User: My target is a DUF4258 domain-containing protein from a Syntrophomonadaceae bacterium: MDIVVSQHAIKRYRKRTFSFDQSDQEVEALLANVVQKGQILSRRPGDVWELKYRDSYVVVDIDIDSDKVTVITFLGDQVYRRWAKKKEIMPRYVPRKVAR
My starting design is an 87-residue minibinder: NPLARARQFVRQQLQQAQQGEGDPEEAEQDIALLQLMMEIMDKLEQQLQQAQQQGQSQQGRRRIRRTMRFLRFLFRLYRRRRRRRQQ

Computed backbone of the complex, before any changes:
């Protein structure tokens, strides 16, 4: 089994955790760990899966033909996800907590 | 035959999930994951049949090992999911 982390997921991780000083390799390792140790939360349209490990939420594609799991995107940590839900209900608010 | 035992286990779990005894959203997700496991087992069986007919190559052995690891990964995901519900 190969775990591949997309550049899109790395960009989303930095934006949504406000962590701009980590290398691509460090972010890749963090997101790959969600695949290895996480659990399935839900299935999304398009045969993709939402996984969680601790405070990290990702969407992955499971490709049977290539035995590959691809981290397509990073959904955020719990701080970002609460802030994003608040924005959806109420227009654009600056986050109260900007977590690293 | 360990593959036959794994396939029978997954079939039994599918039958239980399809009976709809629990949360329907969780059952749908279990069914999708178990169906994915069935697809991997079909792929693995196909690889094993090809190796039997054509003789074992190093590349063929690597492919089988990779698919076996992927199946084990899916079983781990399923077991973690079941364990979470029981807590």
């Amino acid at each position: 089994m190969d775990i591949v982390v997309s550049q899109h997921a790395i960009k989303r991780y930095r934006k949504r955790t406000f962590s701009f000083d980590q290398s691509d390799q460090e972010v890749e390792a963090l997101l790959a760990n969600v695949v290895q140790k996480g659990q399935i939360l839900s299935r999304r349209p398009g045969d993709v899966w939402e996984l969680k490990y601790r405070d990290s939420y990702v969407v992955v594609d499971i490709d049977i033909d290539s035995d590959k799991v691809t981290v397509i995107t990073f959904l955020g940590d719990q701080v970002y996800r609460r802030w994003a839900k608040k924005k959806e209900i109420m227009p654009r608010y600056v986050p109260r907590k900007v977590a690293r | 035959n360990p593959l036959a035992r794994a396939r029978q286990f997954v079939r039994q779990q599918l039958q239980q999930a399809q009976q709809g005894e629990g949360d329907p959203e969780e059952a749908e997700q279990d069914i999708a994951l178990l169906q994915l496991m069935m697809e991997i087992m079909d792929k693995l069986e196909q690889q094993l049949q090809q190796a039997q007919q054509q003789g074992q190559s190093q590349q063929g052995r690597r492919r089988i090992r990779r698919t076996m690891r992927f199946l084990r990964f899916l079983f781990r995901l399923y077991r973690r999911r079941r364990r979470r519900r029981q807590q």
How does it sit on the target?

Reply: It has no reliable predicted placement. Every structure and binding outcome here is computed, and none is measured. Each candidate changes the binder and is compared with the reference, the best design so far.

User: If we swap arginine 66 to leucine and phenylalanine 73 to leucine, does the binder hold on any differently?

Reply: Yes, it is predicted to lose hold, so the start remains the reference. Both positions lie in helix 3, but neither design docks convincingly, so contacts cannot explain the loss.

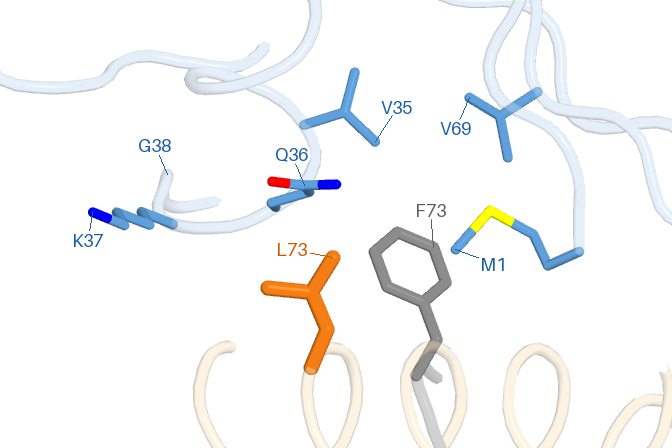
Phenylalanine 73 to leucine near target Met1, Val35 and Val69, with the old side chain gray, the new one orange and target residues blue. Only one of the repeated predictions is pictured each time, with dashes for its possible hydrogen bonds; some don't hold up in repeat predictions, and the text doesn't count them.

User: Suppose I change glutamine 29 to leucine. What happens to binding?

Reply: Predicted binding increases greatly, making this the reference. The binder now has a defined pose, with Leu29 in helix 2 against target Ile40, Ser42, Arg43 and Trp49. Leucine probably suits the greasy isoleucine and tryptophan better than a polar amide does.

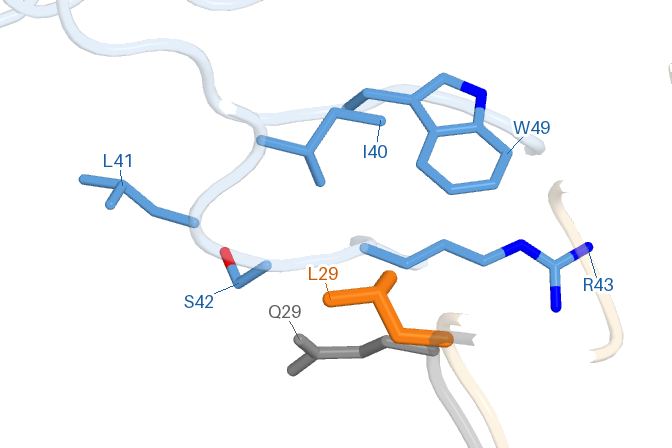
Glutamine 29 to leucine beside target Ile40, Ser42, Arg43 and Trp49.

User: Does changing leucine 74 to glutamate and arginine 81 to methionine make the association less stable?

Reply: Yes, the modelled association becomes far less stable. In the reference, these helix 3 residues only graze target Ile62 and Ile40, respectively, yet the candidate loses its clear pose. A charge near Ile62 may be costly, but the two effects cannot be separated.

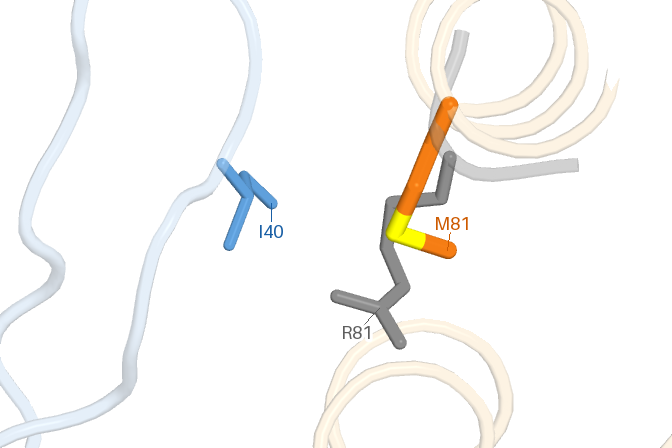
Arginine 81 to methionine near target Ile40.

User: Would glutamate 39 to arginine likely compromise the hold?

Reply: Unlikely; the predicted hold stays about the same, and the reference stands. Either side chain reaches from helix 2 to target Ile64. Arginine adds a salt bridge to target Asp47, without evident benefit.

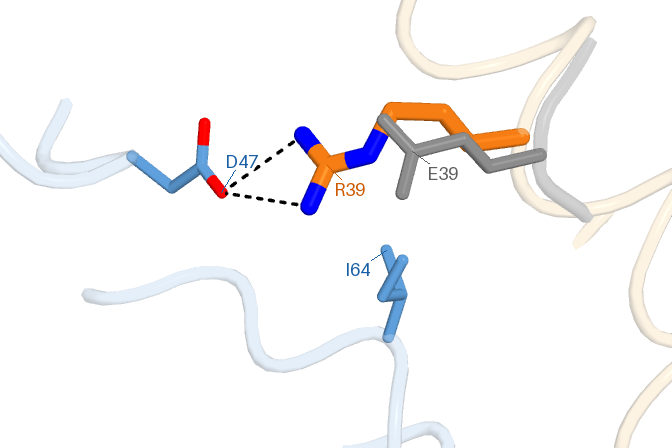
Glutamate 39 to arginine with target Asp47 and Ile64.

User: True or false: leucine 77 to glycine would boost affinity.

Reply: False; predicted affinity falls sharply. Leu77 in helix 3 rests on target Ile40, and with glycine the placement becomes uncertain. Glycine removes that hydrophobic side chain and may also loosen the helix.

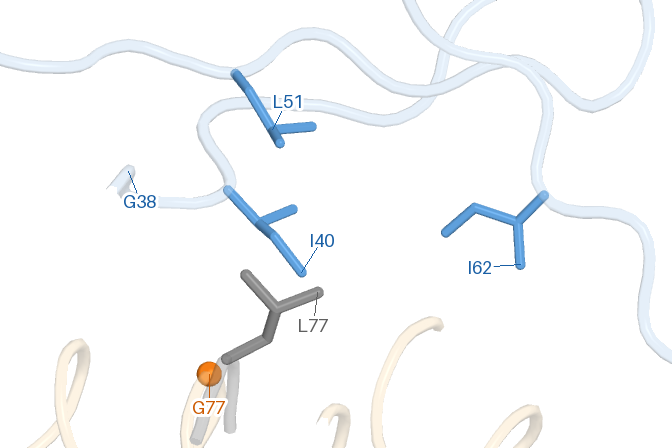
Leucine 77 to glycine near target Ile40, Leu51 and Ile62.

User: If we swap phenylalanine 73 to tryptophan, is the hold any different?

Reply: Yes, it is predicted to hold better, so Trp73 joins Leu29 in the reference. Tryptophan keeps phenylalanine's contacts with target Met1, Val35 and Val69, reaches Ile62, and hydrogen-bonds to the Val35 backbone. Its larger ring probably fills this hydrophobic patch better while supplying a donor that phenylalanine lacks.

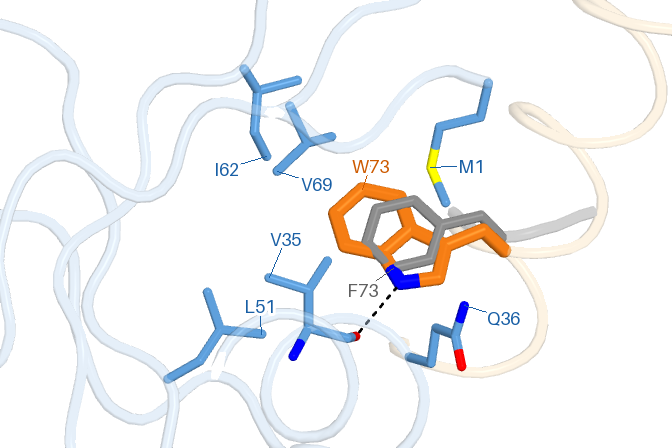
Phenylalanine 73 to tryptophan among target Met1, Val35, Ile62 and Val69.

User: What happens to binding if I change lysine 43 to alanine?

Reply: Computed binding decreases steeply. Lys43 in helix 2 hydrogen-bonds to the backbone of target Ile64 and Asp65 and forms a salt bridge with Asp67. Alanine can do neither, which may explain why no dependable pose remains.

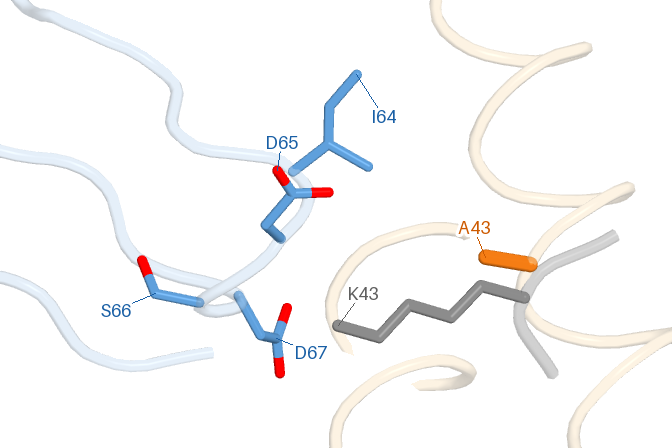
Lysine 43 to alanine beside target Ile64, Asp65 and Asp67.

User: Does lysine 43 to serine, together with arginine 69 to lysine, destabilize the association?

Reply: Yes, it is predicted to be much less stable. Binder Ser43 makes no lasting contact, probably being too short to reach the loop that lysine holds. Position 69, in helix 3, just brushes target Met1 either way.

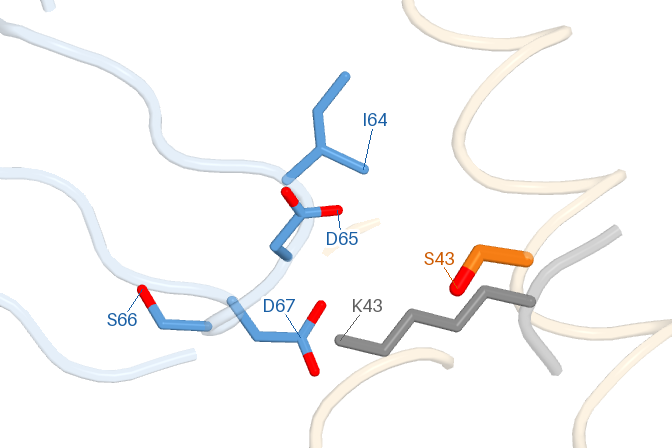
Lysine 43 to serine beside target Ile64, Asp65 and Asp67.

User: Would arginine 69 to lysine alone compromise the hold?

Reply: Unlikely; the expected hold is about the same, and the reference keeps arginine. Both residues merely skim target Met1. This points to serine as the source of the previous candidate's loss.

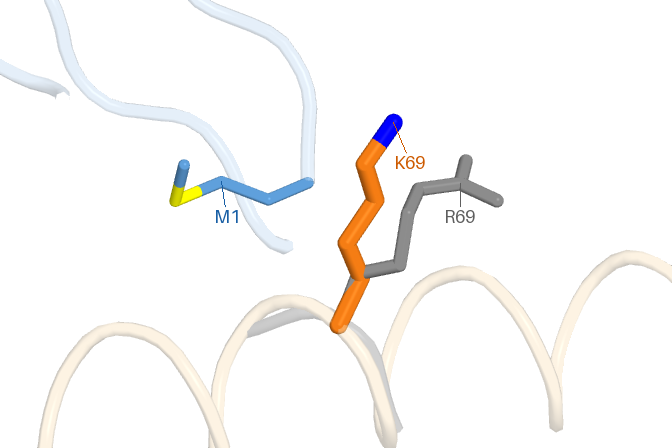
Arginine 69 to lysine near target Met1.

User: True or false: arginine 66 to phenylalanine would raise affinity.

Reply: False; modelled affinity drops a long way. The backbone hydrogen bond to target Met1 survives, but arginine's packing against Met1 and Asp67 disappears, along with its salt bridge to Asp67. A bulky aromatic ring may be poorly suited beside this acidic loop.

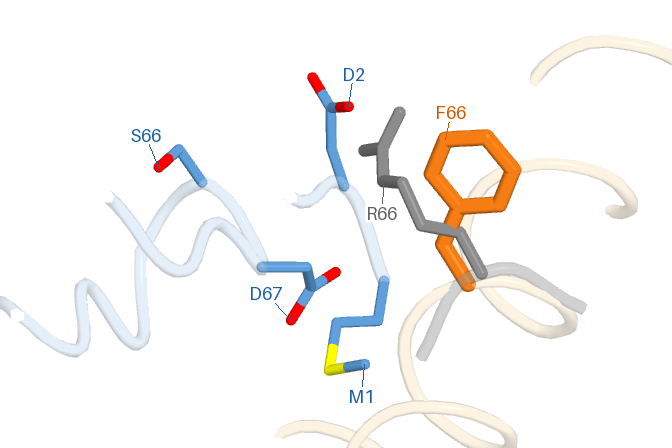
Arginine 66 to phenylalanine near target Met1 and Asp67.

User: If we swap leucine 29 to tyrosine and phenylalanine 70 to tryptophan, does the hold differ?

Reply: Yes, the predicted hold is far weaker, with no trustworthy placement. In the reference, Leu29 covers the patch around target Trp49, while Phe70 in helix 3 meets target Met1, Ile62 and Asp67. Either larger replacement could crowd its site.

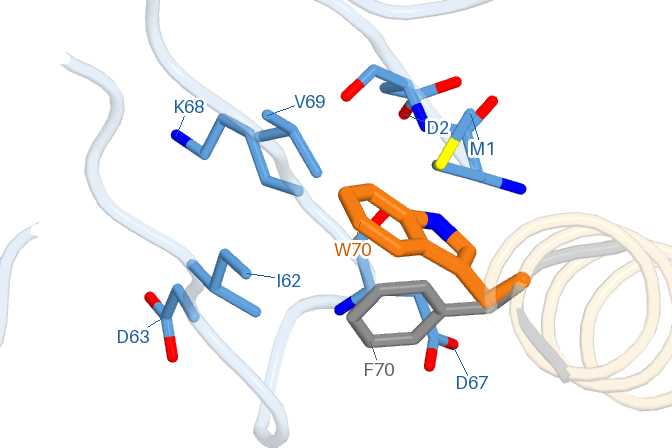
Phenylalanine 70 to tryptophan, overlaid on the reference pose, near target Met1, Ile62 and Asp67.

User: Suppose I change arginine 66 to glutamine. What does binding do?

Reply: Predicted binding stays put, as does the reference. Like phenylalanine, glutamine keeps the backbone bond to target Met1 but gives up the packing and the Asp67 salt bridge. That bridge therefore looks dispensable, and phenylalanine's loss more likely reflects its rigid, nonpolar ring.

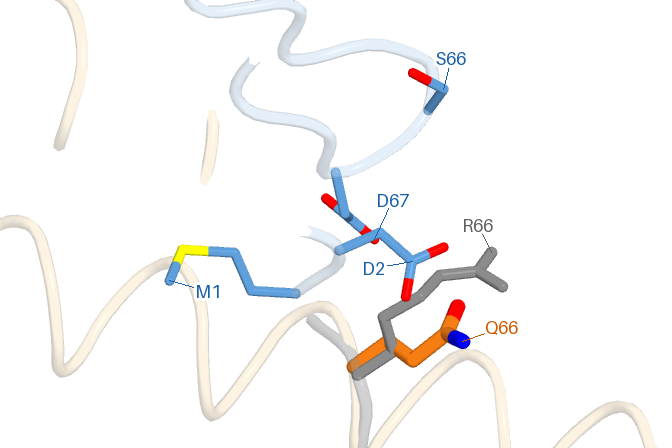
Arginine 66 to glutamine near target Met1 and Asp67.

User: Do leucine 36 to methionine and tryptophan 73 to methionine make the association less stable?

Reply: Yes, far less stable in the prediction. Position 36 in helix 2 keeps target Trp49 and Ile64 and adds Ile62. Binder Met73 retains target Met1 and Val69 but loses Ile62 and Val35, including the hydrogen bond. Losing the ring is a plausible cause, although neither change is tested alone.

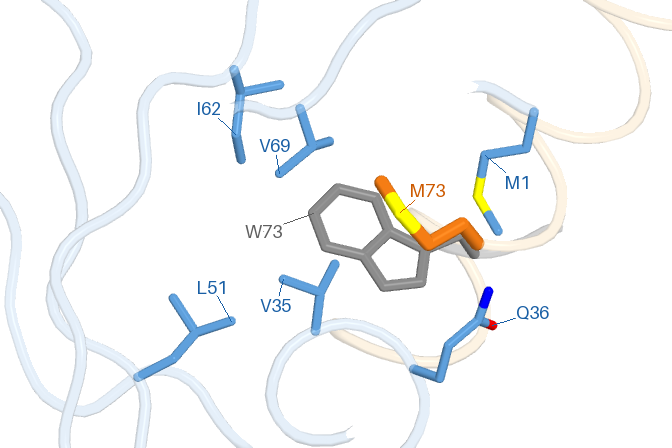
Tryptophan 73 to methionine among target Met1, Val35, Ile62 and Val69.

User: Would leucine 29 to proline likely compromise the hold?

Reply: Yes, the prediction is a severe loss. Proline loses leucine's contact with target Ile40 and only grazes Ser42, Arg43 and Trp49. It offers less reach and may distort helix 2.

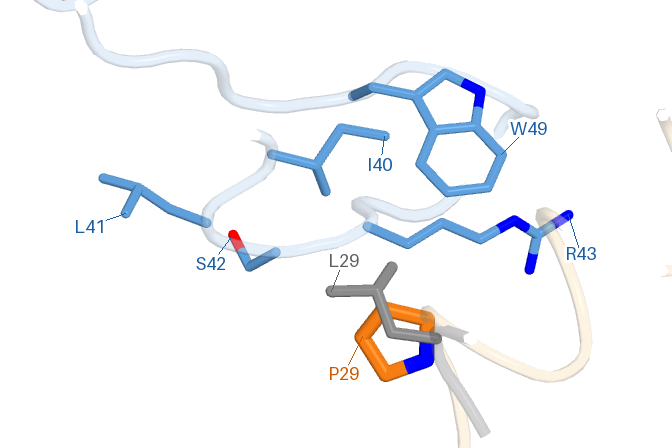
Leucine 29 to proline beside target Ile40, Ser42, Arg43 and Trp49.

User: True or false: leucine 29 to phenylalanine would boost affinity.

Reply: False; computed affinity goes down sharply. The ring keeps all of leucine's partners and adds target Leu41, but binder Ala32 loses contact with target Trp49. The extra bulk may disturb neighboring packing, so shape seems to matter alongside hydrophobicity.

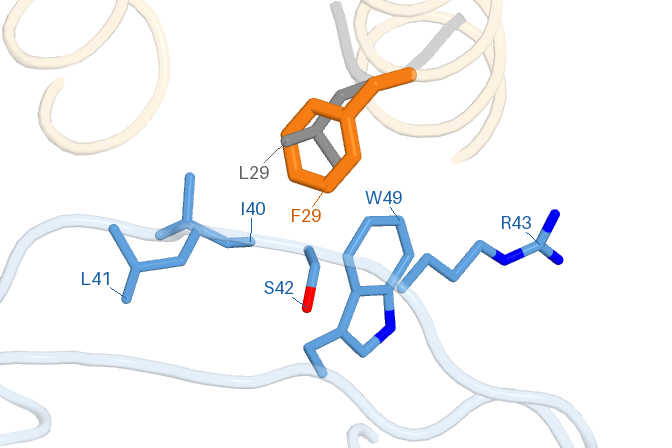
Leucine 29 to phenylalanine beside target Ile40, Leu41 and Trp49.

User: If we swap leucine 77 to proline, does the binder hold on differently?

Reply: Yes, it is predicted to lose hold. Proline does not maintain leucine's contact with target Ile40, and binder Arg80 no longer lies against target Lys37. As with glycine, lost packing and a disturbed helix could both contribute.

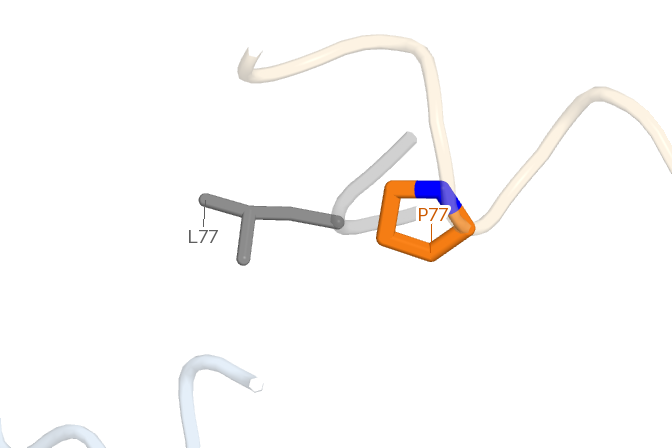
Leucine 77 to proline, with the old binder overlaid on the new pose and no target residue close enough to draw.

User: What happens if I change methionine 41 to isoleucine and phenylalanine 70 to leucine?

Reply: Predicted binding increases, and both changes enter the reference. Position 41 in helix 2 has no persistent target contact before or after. Binder Leu70 keeps target Met1 and Asp67 and trades Ile62 for Ile64, while binder Thr67 and Arg69 settle against target Asp67 and Met1, respectively. Leucine may allow a closer fit, but the gain belongs to the pair.

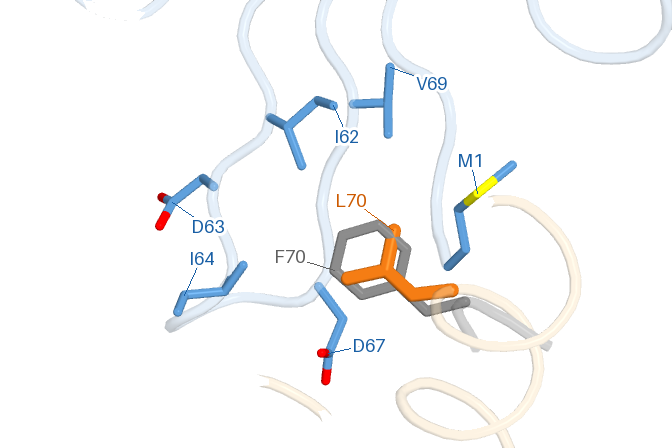
Phenylalanine 70 to leucine among target Met1, Ile62, Ile64 and Asp67.

User: Do leucine 34 to threonine and arginine 69 to glutamate make the association less stable?

Reply: No, modelled stability is about the same, and neither is kept. Position 34 in helix 2 has no steady target partner either way. Binder Glu69 still lies against target Met1 and adds a hydrogen bond to its backbone, perhaps offset by lost packing at binder Arg66, Thr67 and Leu70.

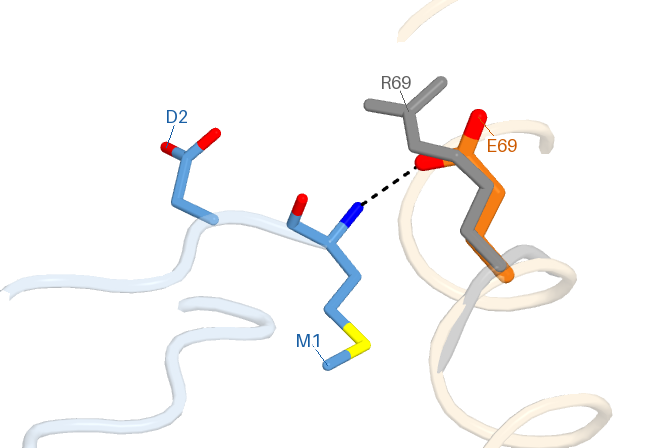
Arginine 69 to glutamate near target Met1 and Asp2.

User: Which design comes out best overall?

Reply: The one combining glutamine 29 to leucine, methionine 41 to isoleucine, phenylalanine 70 to leucine and phenylalanine 73 to tryptophan. It has a confidently modelled interface and is predicted to bind far better than the start.

Its sequence is: NPLARARQFVRQQLQQAQQGEGDPEEAELDIALLQLMMEIIDKLEQQLQQAQQQGQSQQGRRRIRRTMRLLRWLFRLYRRRRRRRQQ

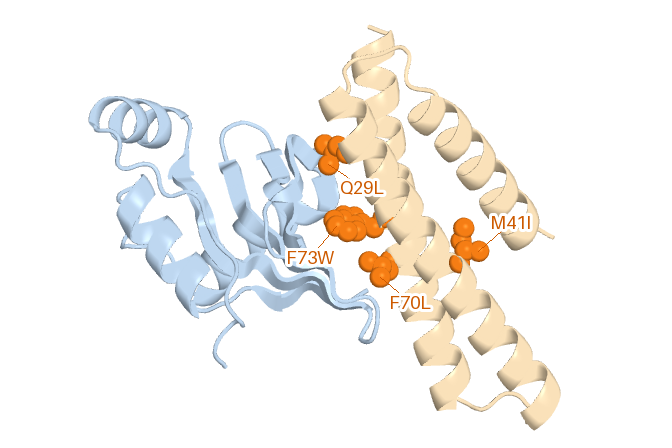
The whole final complex, with the target pale blue, the binder pale orange and side chains that differ from the start as orange spheres.

User: What does this target want from a binder?

Reply: The predictions favor a well-fitted hydrophobic face on helices 2 and 3. That means leucine at binder position 29 against target Ile40 and Trp49, leucine at 77 against Ile40, and tryptophan at 73 to pack around Val35 and bond to its backbone. Leucine also suits position 70, at least alongside binder Ile41.

At the target's acidic loop, they favor lysine at binder position 43 and a flexible polar residue, arginine or glutamine, at 66. Binder positions 39 and 69 appear to tolerate either charge. The predictions argue against phenylalanine at 29 or 66, glutamine or proline at 29, short side chains at 43, and glycine or proline at 77.